Student: A phenylalanine sits right beside a glutamate on one helix of this site, an oily ring next to a charge. The target is a DUF4355 domain-containing protein from an unclassified Exiguobacterium, possibly just one domain of it.

Target sequence: MENNTNETVGTVETNTETPNALTQEAVQEMIAAALAEKDKELDRVRNEYGKKLKTKEQELQTIKTSNMTEAEKQAQALEDARNEITQKERDLLERENKLFAVDALNKAEMPLTFLEFVTSDSEEVTTSKIETLKTTFDSEVQKAVDAAFKNKGRTVAKGTGGAVTAQDFEKMTYQQRVELYKNDPALYNTLSAGN

Starting minibinder, 86 residues: SDEEASLIIQVAILKVPVLAMRPFGGVSEATIERLIRKAEEYIKELSKFDSEQAKEALERAKRLLKQIKAYRVENRRRERRRRRRS

Structure prediction before any mutation:
């Protein structure tokens, strides 16, 4: 035990009764109190640095999260740019295919209303579609013109009788004969029976 | 009349794209709707005439309208399947 010396101030006569001379117990109590106070100070410092460390950790986590969000934004922007380029390439090819189809329709003397139906990724396919449509278009239009003007002329000119001769009947197509039967059965029967 | 003859010819012209829709494909919804409107218009105008030719053209236009509407249903189903895959 440390009897250090504390000479404190006790005179010789008082030292024998009073604890002017520090007893070993009093010194131990003083040392324990000093250590307890140092322990409180260390706890206070630990708490302060613990709070500062937590604050720094939160700041670092925020910075990390912000950097990750920024990288995600950049990755999304790159993907968006790639998709935009791909879409522009598709649009350009589509336009080129349409321009070919417009030129091909014009050369075939076909209405441009057929553009959407004939445009394709292949010039050969587009040309084949136009040829198929042109054959169908010319045939259907001719049939409709023949039916419309032949029947209209007869209907307008006379009503019914007299407008159709036996010679006209022999030249009629199947559809025209069917139309004649529907329009004027008596005339049909007359023409089919002897003329 | 000139109006009746023109309508009969327009129905024949309408038949051509209707025949092409299925084998050629790639027809937009806007074009399908335009064809429906044309068919409906021809049906309305042809109903004003009593001639046999006008009645026959009217029936052709009605059949074409039915075919266009059937194609619209198939096209909408095809578009829904494509969106699900992408």
């Amino acid at each position: 035990m440390e009897n250090n010396t504390n000479e404190t101030v006790g005179t010789v006569e008082t030292n024998t009764e009073t604890p002017n001379a520090l007893t070993q117990e009093a010194v131990q109590e003083m040392i324990a109190a000093a250590l307890a106070e140092k322990d409180k100070e260390l706890d206070r410092v630990r708490n302060e640095y613990g709070k500062k460390l937590k604050t720094k950790e939160q700041e670092l986590q925020t910075i990390k999260t912000s950097n990750m969000t920024e990288a995600e934004k950049q990755a999304q922007a790159l993907e968006d740019a790639r998709n935009e380029i791909t879409q522009k390439e598709r649009d350009l090819l589509e336009r080129e295919n349409k321009l070919f189809a417009v030129d091909a329709l014009n050369k075939a003397e076909m209405p441009l209303t057929f553009l959407e139906f004939v445009t394709s990724d292949s010039e050969e396919v587009t040309t084949s579609k136009i040829e198929t449509l042109k054959t169908t278009f010319d045939s259907e239009v001719q049939k409709a013109v023949d039916a419309a003007f032949k029947n209209k002329g007869r209907t307008v000119a006379k009503g019914t009788g007299g407008a159709v001769t036996a010679q006209d009947f022999e030249k009629m197509t199947y559809q025209q004969r069917v139309e004649l039967y529907k329009n004027d059965p008596a005339l049909y029967n007359t023409l089919s029976a002897g003329n | 009349s000139d109006e009746e003859a023109s309508l009969i010819i327009q129905v024949a012209i309408l038949k051509v794209p209707v025949l092409a829709m299925r084998p050629f494909g790639g027809v937009s919804e806007a074009t399908i709707e335009r064809l429906i409107r044309k068919a409906e218009e021809y049906i309305k105008e042809l109903s004003k005439f009593d001639s046999e030719q006008a009645k026959e053209a009217l029936e052709r236009a009605k059949r074409l309208l039915k075919q266009i509407k059937a194609y619209r249903v198939e096209n909408r189903r095809r578009e829904r399947r494509r969106r699900r895959r992408s």

How do they meet?

Tutor: Outcomes here rest on predicted interface quality, not measured affinity, and the structures are computed too. That ring, target Phe117, touches binder Pro17, Phe24, Val27 and Thr31, while its neighbor Glu116 takes hydrogen bonds from binder Ser28 and Thr31. Along the binder's first helix, Ile8, Ile9, Ile13 and Val16 cover a nonpolar strip formed by target Phe114, Phe137, Ala144, Val145 and Ala148. Binder Lys15 makes a salt bridge with target Glu140. Each step is made from, and compared with, the best design so far, which we call the reference.

Student: What do A5L, A12N, V16T and V27L do together?

Tutor: They are predicted to be neutral, so the reference stays. Binder Leu5 settles against target Phe149, Asn12 hydrogen-bonds to target Glu140, and Thr16 and Leu27 keep their predecessors' aromatic partners. But the binder shifts, separating its Lys15 from Glu140 and its Phe24 from target Phe117. The gains and losses may cancel.

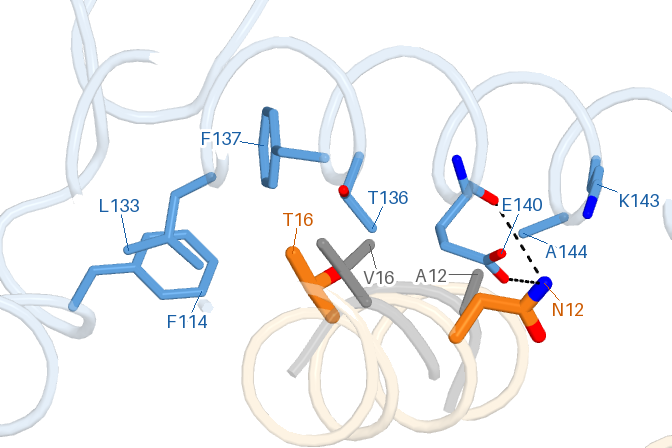
V16T and A12N near target Phe114, Phe137 and Glu140, with old side chains gray, new ones orange and target residues blue. Here and below, any dashes link polar atoms that lie close in one sampled model; the description keeps to bonds found in a majority of the models.

Student: What about Q53E, in the third helix?

Tutor: The calculation has no real preference, and the mutation is not kept. Binder Gln53 has no lasting partner, whereas Glu53 reaches target Lys150. The charges are complementary, but this contact brings no evident gain.

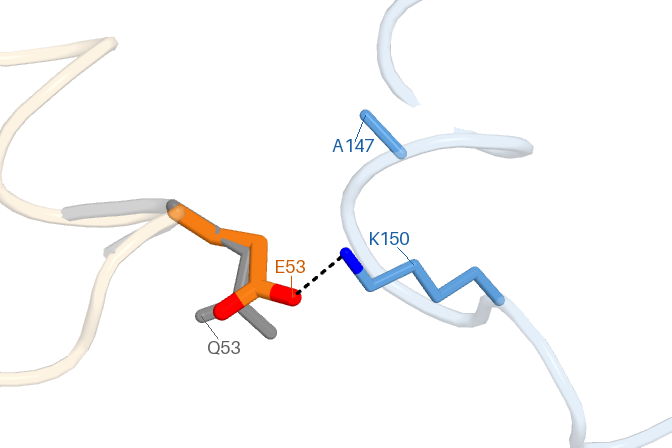
Q53E beside target Ala147 and Lys150.

Student: How does the combination of S1E, V27F, T31Y and E56N fare?

Tutor: It is strongly disfavored, and the binder can no longer be placed reliably. In the reference, binder Val27 and Thr31 lie against target Phe117, with Thr31 also bonding to target Glu116, while Ser1 and Glu56 make little or no contact. Large rings might crowd that corner, though no single mutation can be blamed.

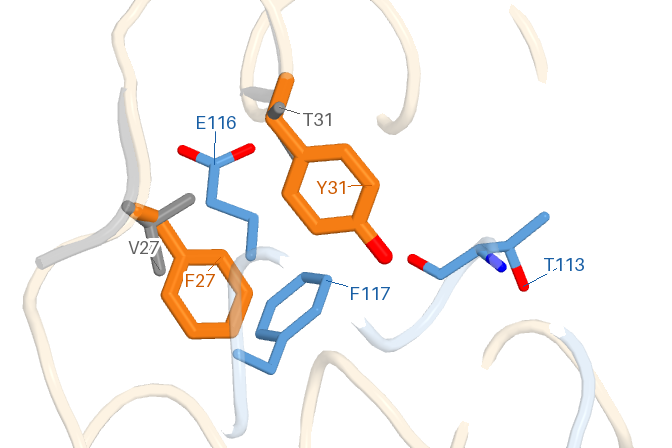
T31Y and V27F laid onto the reference pose, near target Thr113, Glu116 and Phe117.

Student: And a small change of shape, L19I?

Tutor: The predicted effect is neutral. Either side chain only grazes target Thr136. Binder Ala12 comes against target Glu140 as the pose adjusts, but the reference stands.

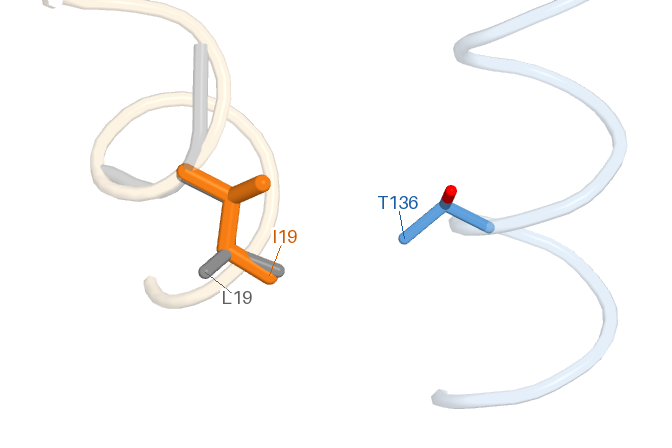
L19I next to target Thr136.

Student: What happens with R34K, in the second helix?

Tutor: It comes out level with the reference and is left behind. Binder Arg34 has no steady contact, and lysine, with the same charge, merely brushes target Ala186.

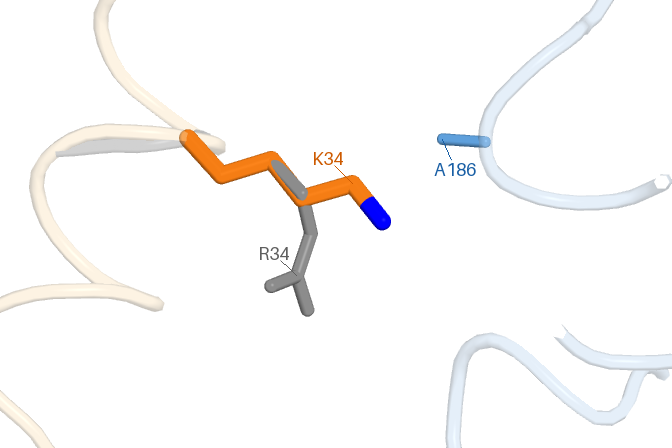
R34K with target Ala186.

Student: What does the calculation make of I13Q?

Tutor: It disfavors it. Binder Ile13 rests on target Phe137, and glutamine still reaches that ring in a shifted pose. The likely cost is chemical: a polar amide gives up water to sit on a surface better suited to a hydrocarbon side chain.

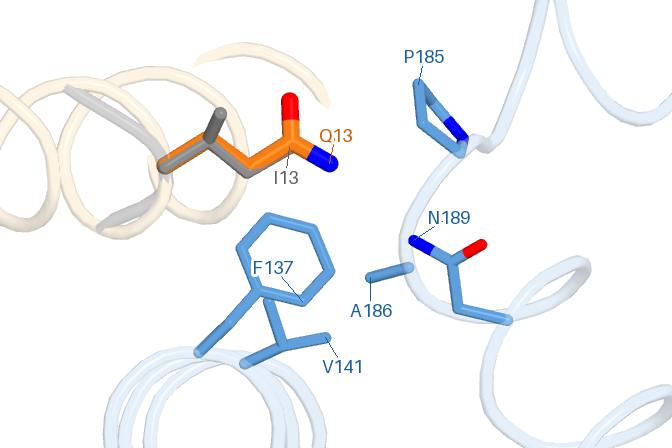
I13Q near target Phe137 and Val141.

Student: Suppose I13F, V16Y, F24W and L35F come together.

Tutor: That is predicted to be highly deleterious, and no trustworthy pose emerges. In the reference, binder Ile13 and Val16 fit against target Phe137, Phe24 lies on target Phe117 and Leu133, and Leu35 skims Phe117. Every replacement is bigger, so overpacking is a plausible cause. An aromatic surface does not necessarily have room for more rings.

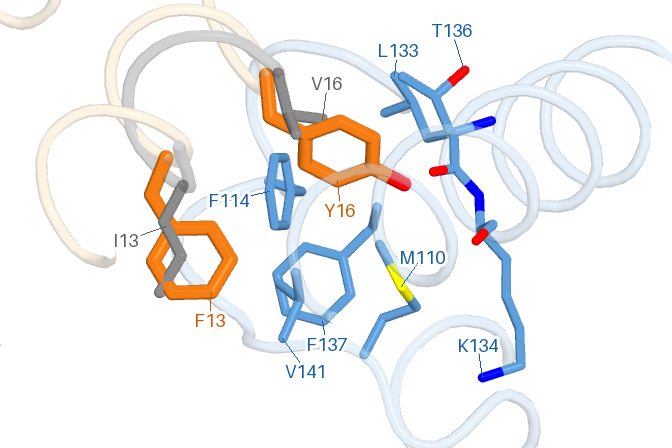
V16Y and I13F laid onto the reference pose, among target Phe114, Leu133 and Phe137.

Student: How about I8L, K15R, F24L and E56M?

Tutor: The calculation strongly disfavors this set and cannot settle on a pose. The mutations alter binder Ile8 on target Ala148, binder Lys15 at target Glu140, and binder Phe24, which spans target Phe117, Lys129, Thr132 and Leu133. Binder Glu56 has no stable partner. Preserving charge or hydrophobicity may not suffice where shape matters, but the individual effects are unresolved.

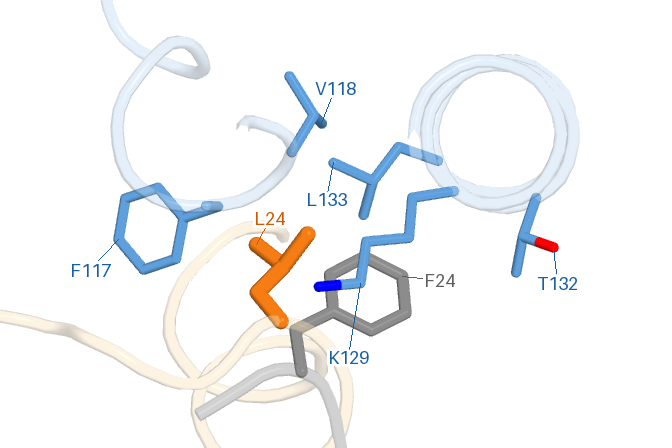
F24L laid onto the reference pose, by target Phe117, Lys129, Thr132 and Leu133.

Student: What follows from P17Q, in the first helix?

Tutor: It is predicted to be greatly beneficial and becomes the reference. Binder Gln17 keeps proline's packing against target Phe114 and Phe117 and adds a hydrogen bond to target Thr113. The pose shifts, bringing binder Ile8, Ala12 and Ile13 against target Ala144, Glu140 and Phe114, respectively. Proline lacks the backbone NH that a helix uses for hydrogen bonding, so replacing it may also help the helix lie along the target. The gain belongs to this mutation, though how it divides between side chain and backbone is uncertain.

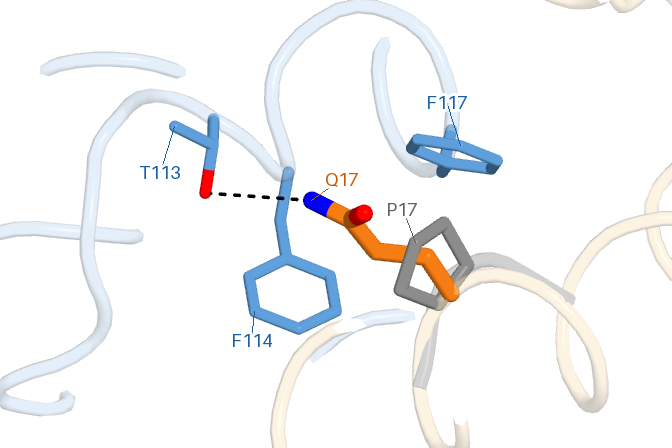
P17Q with target Thr113, Phe114 and Phe117.

Student: With binder Gln17 in place, what does N75H do?

Tutor: It is neutral in the prediction and is not adopted. Neither residue at this third-helix position engages the target. Binder Met21 slips off target Phe117, at no apparent cost.

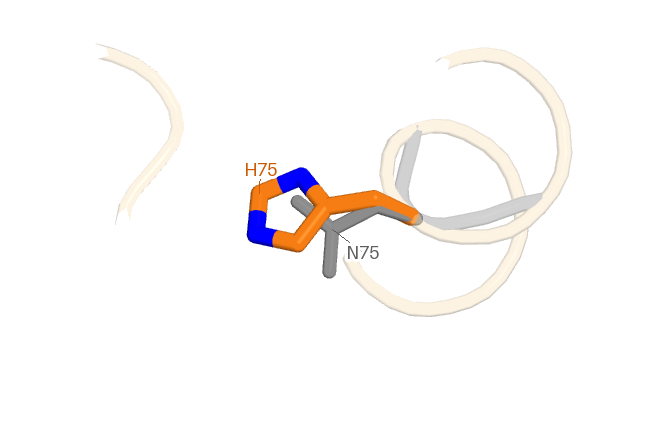
N75H, with no target residue close enough to draw.

Student: And E79V, a turn further along?

Tutor: The calculation is indifferent, so the reference holds. Neither glutamate nor valine has a steady target partner, and binder Met21 again leaves target Phe117.

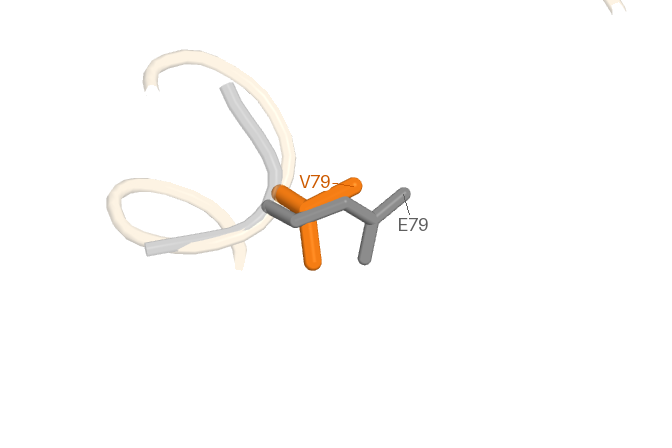
E79V, with no target residue near enough to show.

Student: What is the result of A12R, V16P, L19V and F24L?

Tutor: A large deleterious effect is predicted. Binder Arg12 gains a salt bridge to target Glu140, and Val19 meets target Thr132. However, Pro16 loses valine's contact with target Phe114, and Leu24 loses the ring's whole footing on target Lys129, Thr132 and Leu133. Binder Ile8 also leaves its alanine partners, and binder Lys15 ends up near the like charge of target Lys143. Proline may distort the helix, and leucine may be too short to replace the ring, although F24L appears only alongside other mutations.

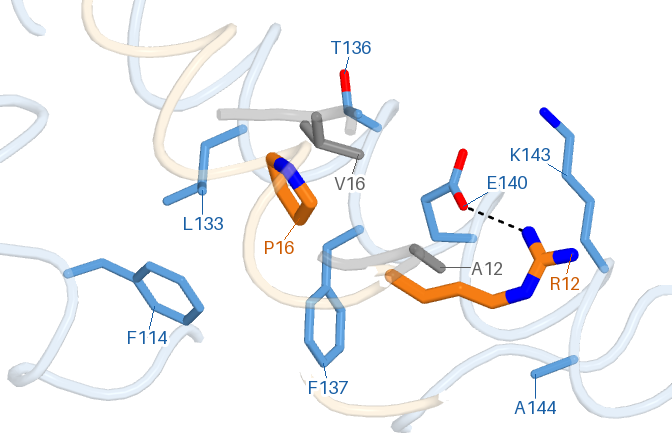
V16P and A12R near target Phe114, Phe137, Glu140 and Lys143.

Student: Where do D2Y, I8Y, I13K and S28R lead?

Tutor: To a design that is heavily disfavored, with no dependable pose. In the reference, binder Ile8 lies on target Ala144 and Ala148, Ile13 on target Phe114, and Ser28 bonds to target Glu116, while Asp2 is free of steady contact. A charge at binder position 13 probably suits the aromatic patch poorly, in keeping with I13Q, but the added bulk at 8 and 28 could also matter.

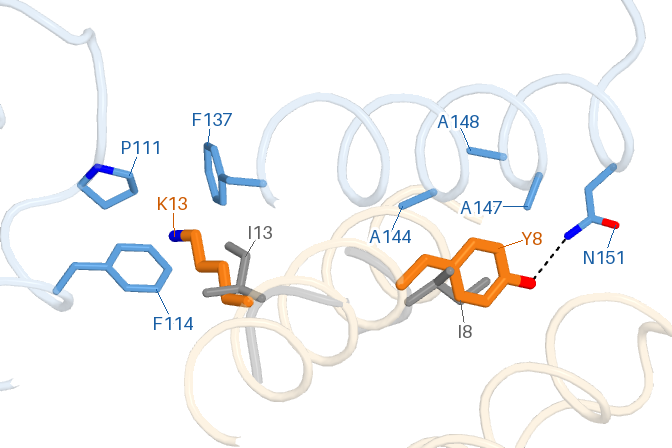
I13K and I8Y with target Phe114, Phe137, Ala144 and Ala148.

Student: How does R34K behave on the present reference?

Tutor: It is again predicted to be neutral and is not retained. Neither arginine nor lysine holds a target contact here.

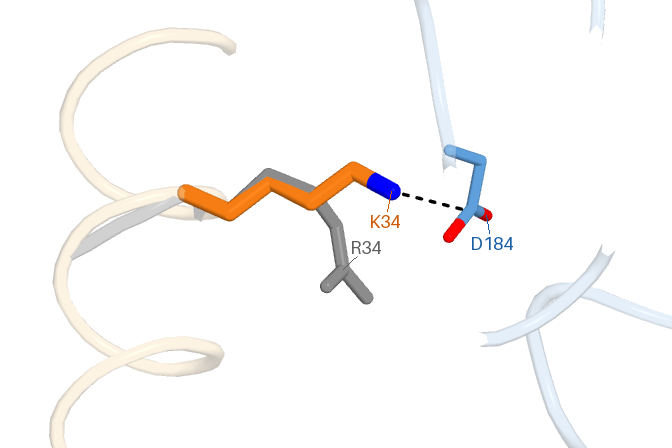
R34K with target Asp184.

Student: What about S1A?

Tutor: The prediction is essentially unchanged, and so the reference stays. The binder's first residue has no consistent partner, with or without its hydroxyl.

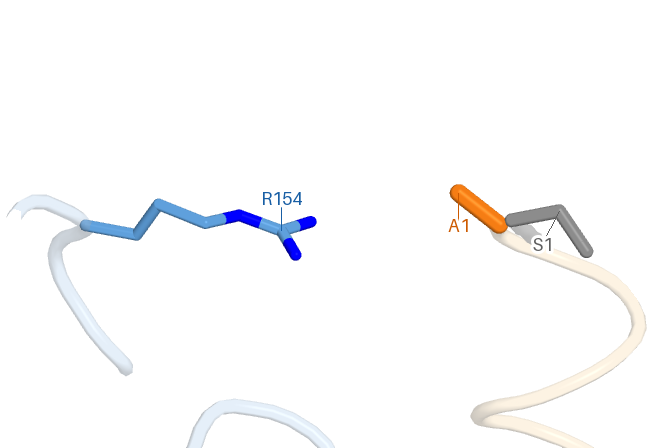
S1A with target Arg154.

Student: And L19Q, from nonpolar to polar?

Tutor: It is neither favored nor disfavored, and leucine remains. Glutamine only skims target Thr136, as leucine does. Binder position 19 probably tolerates an amide better than position 13 because it lies at the rim of the interface.

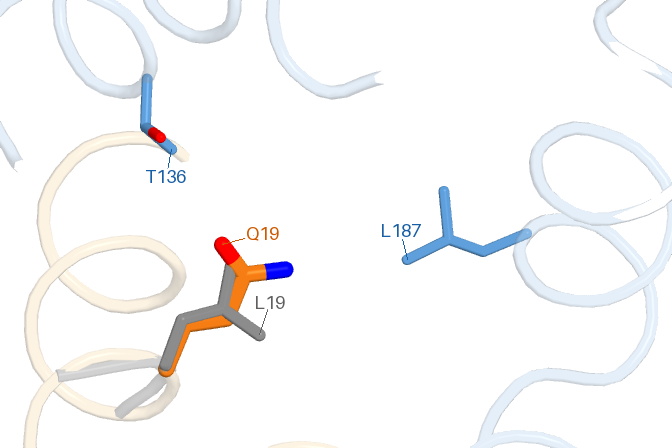
L19Q near target Thr136 and Leu187.

Student: What comes of P23K, R34K, L35A and Q53E?

Tutor: This step is favored by the calculation, and all four mutations enter the reference. Binder Lys23 lies against target Thr132, where proline had no steady contact. Binder Lys34 now forms a salt bridge with target Glu116, and binder Glu53 forms one with target Lys150 while keeping glutamine's contact with target Ala147. In exchange, binder Ala35 loses leucine's contact with target Phe117, and binder Ser28 lets go of Glu116.

The salt bridges are a tempting explanation, but R34K alone is neutral on both earlier references, as is Q53E on the starting design. Removing another proline or shrinking residue 35 might let the charges pair up, yet neither change is isolated, so the credit goes to the combination.

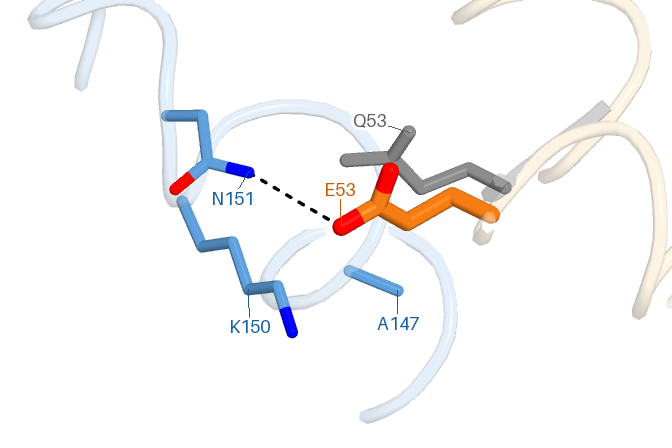
Q53E with target Ala147, Lys150 and Asn151.

Student: What does V27G do in the loop?

Tutor: Its predicted effect is neutral, so valine stays. Both residues make only glancing contact with target Glu116 and Phe117. Binder Ser28 regains its hydrogen bonds to Glu116 as binder Lys34 loses its salt bridge. Binder Ile13 moves from target Phe114 to Phe137, and binder Gln17 also leaves Phe114. These may be roughly equivalent ways of covering the site.

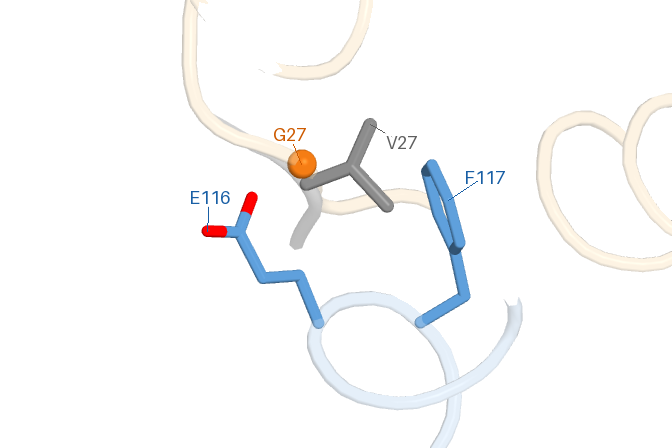
V27G beside target Glu116 and Phe117.

Student: Which design is best overall?

Tutor: The one carrying P17Q, P23K, R34K, L35A and Q53E. It is strongly favored over the start, and its interface is predicted with confidence.

Final sequence: SDEEASLIIQVAILKVQVLAMRKFGGVSEATIEKAIRKAEEYIKELSKFDSEEAKEALERAKRLLKQIKAYRVENRRRERRRRRRS

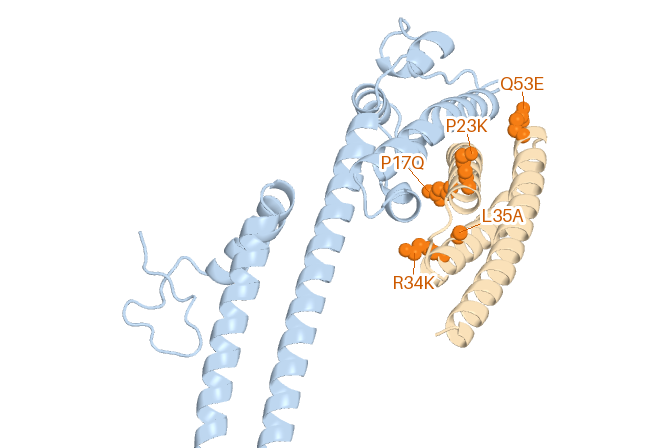
The whole final complex, with the target pale blue, the binder pale orange and side chains that differ from the start as orange spheres.

Student: So what does this target want from a binder?

Tutor: The predictions favor a helix of modestly sized nonpolar side chains along its hydrophobic strip. Binder Ala5, Ile8 and Ile9 cover the target from Ala144 to Phe149, binder Ile13 and Val16 cover target Phe114 and Phe137, and the ring of binder Phe24 rests on target Lys129, Thr132 and Leu133. The clearest single preferences are isoleucine over glutamine at binder position 13, and glutamine over proline at 17, where it packs against target Phe117 and bonds to target Thr113.

Around that core, the favored design supplies complementary polar groups: binder Lys15 for target Glu140, binder Thr31 and Lys34 for target Glu116, and binder Glu53 for target Lys150. Binder positions 1, 19, 75 and 79 tolerate the single mutations tried, as does 27. The predictions argue against a polar residue at 13. Less certainly, since the evidence comes from combined mutations, they also argue against proline at 16, leucine in place of Phe24, and crowding the interface with larger aromatic side chains.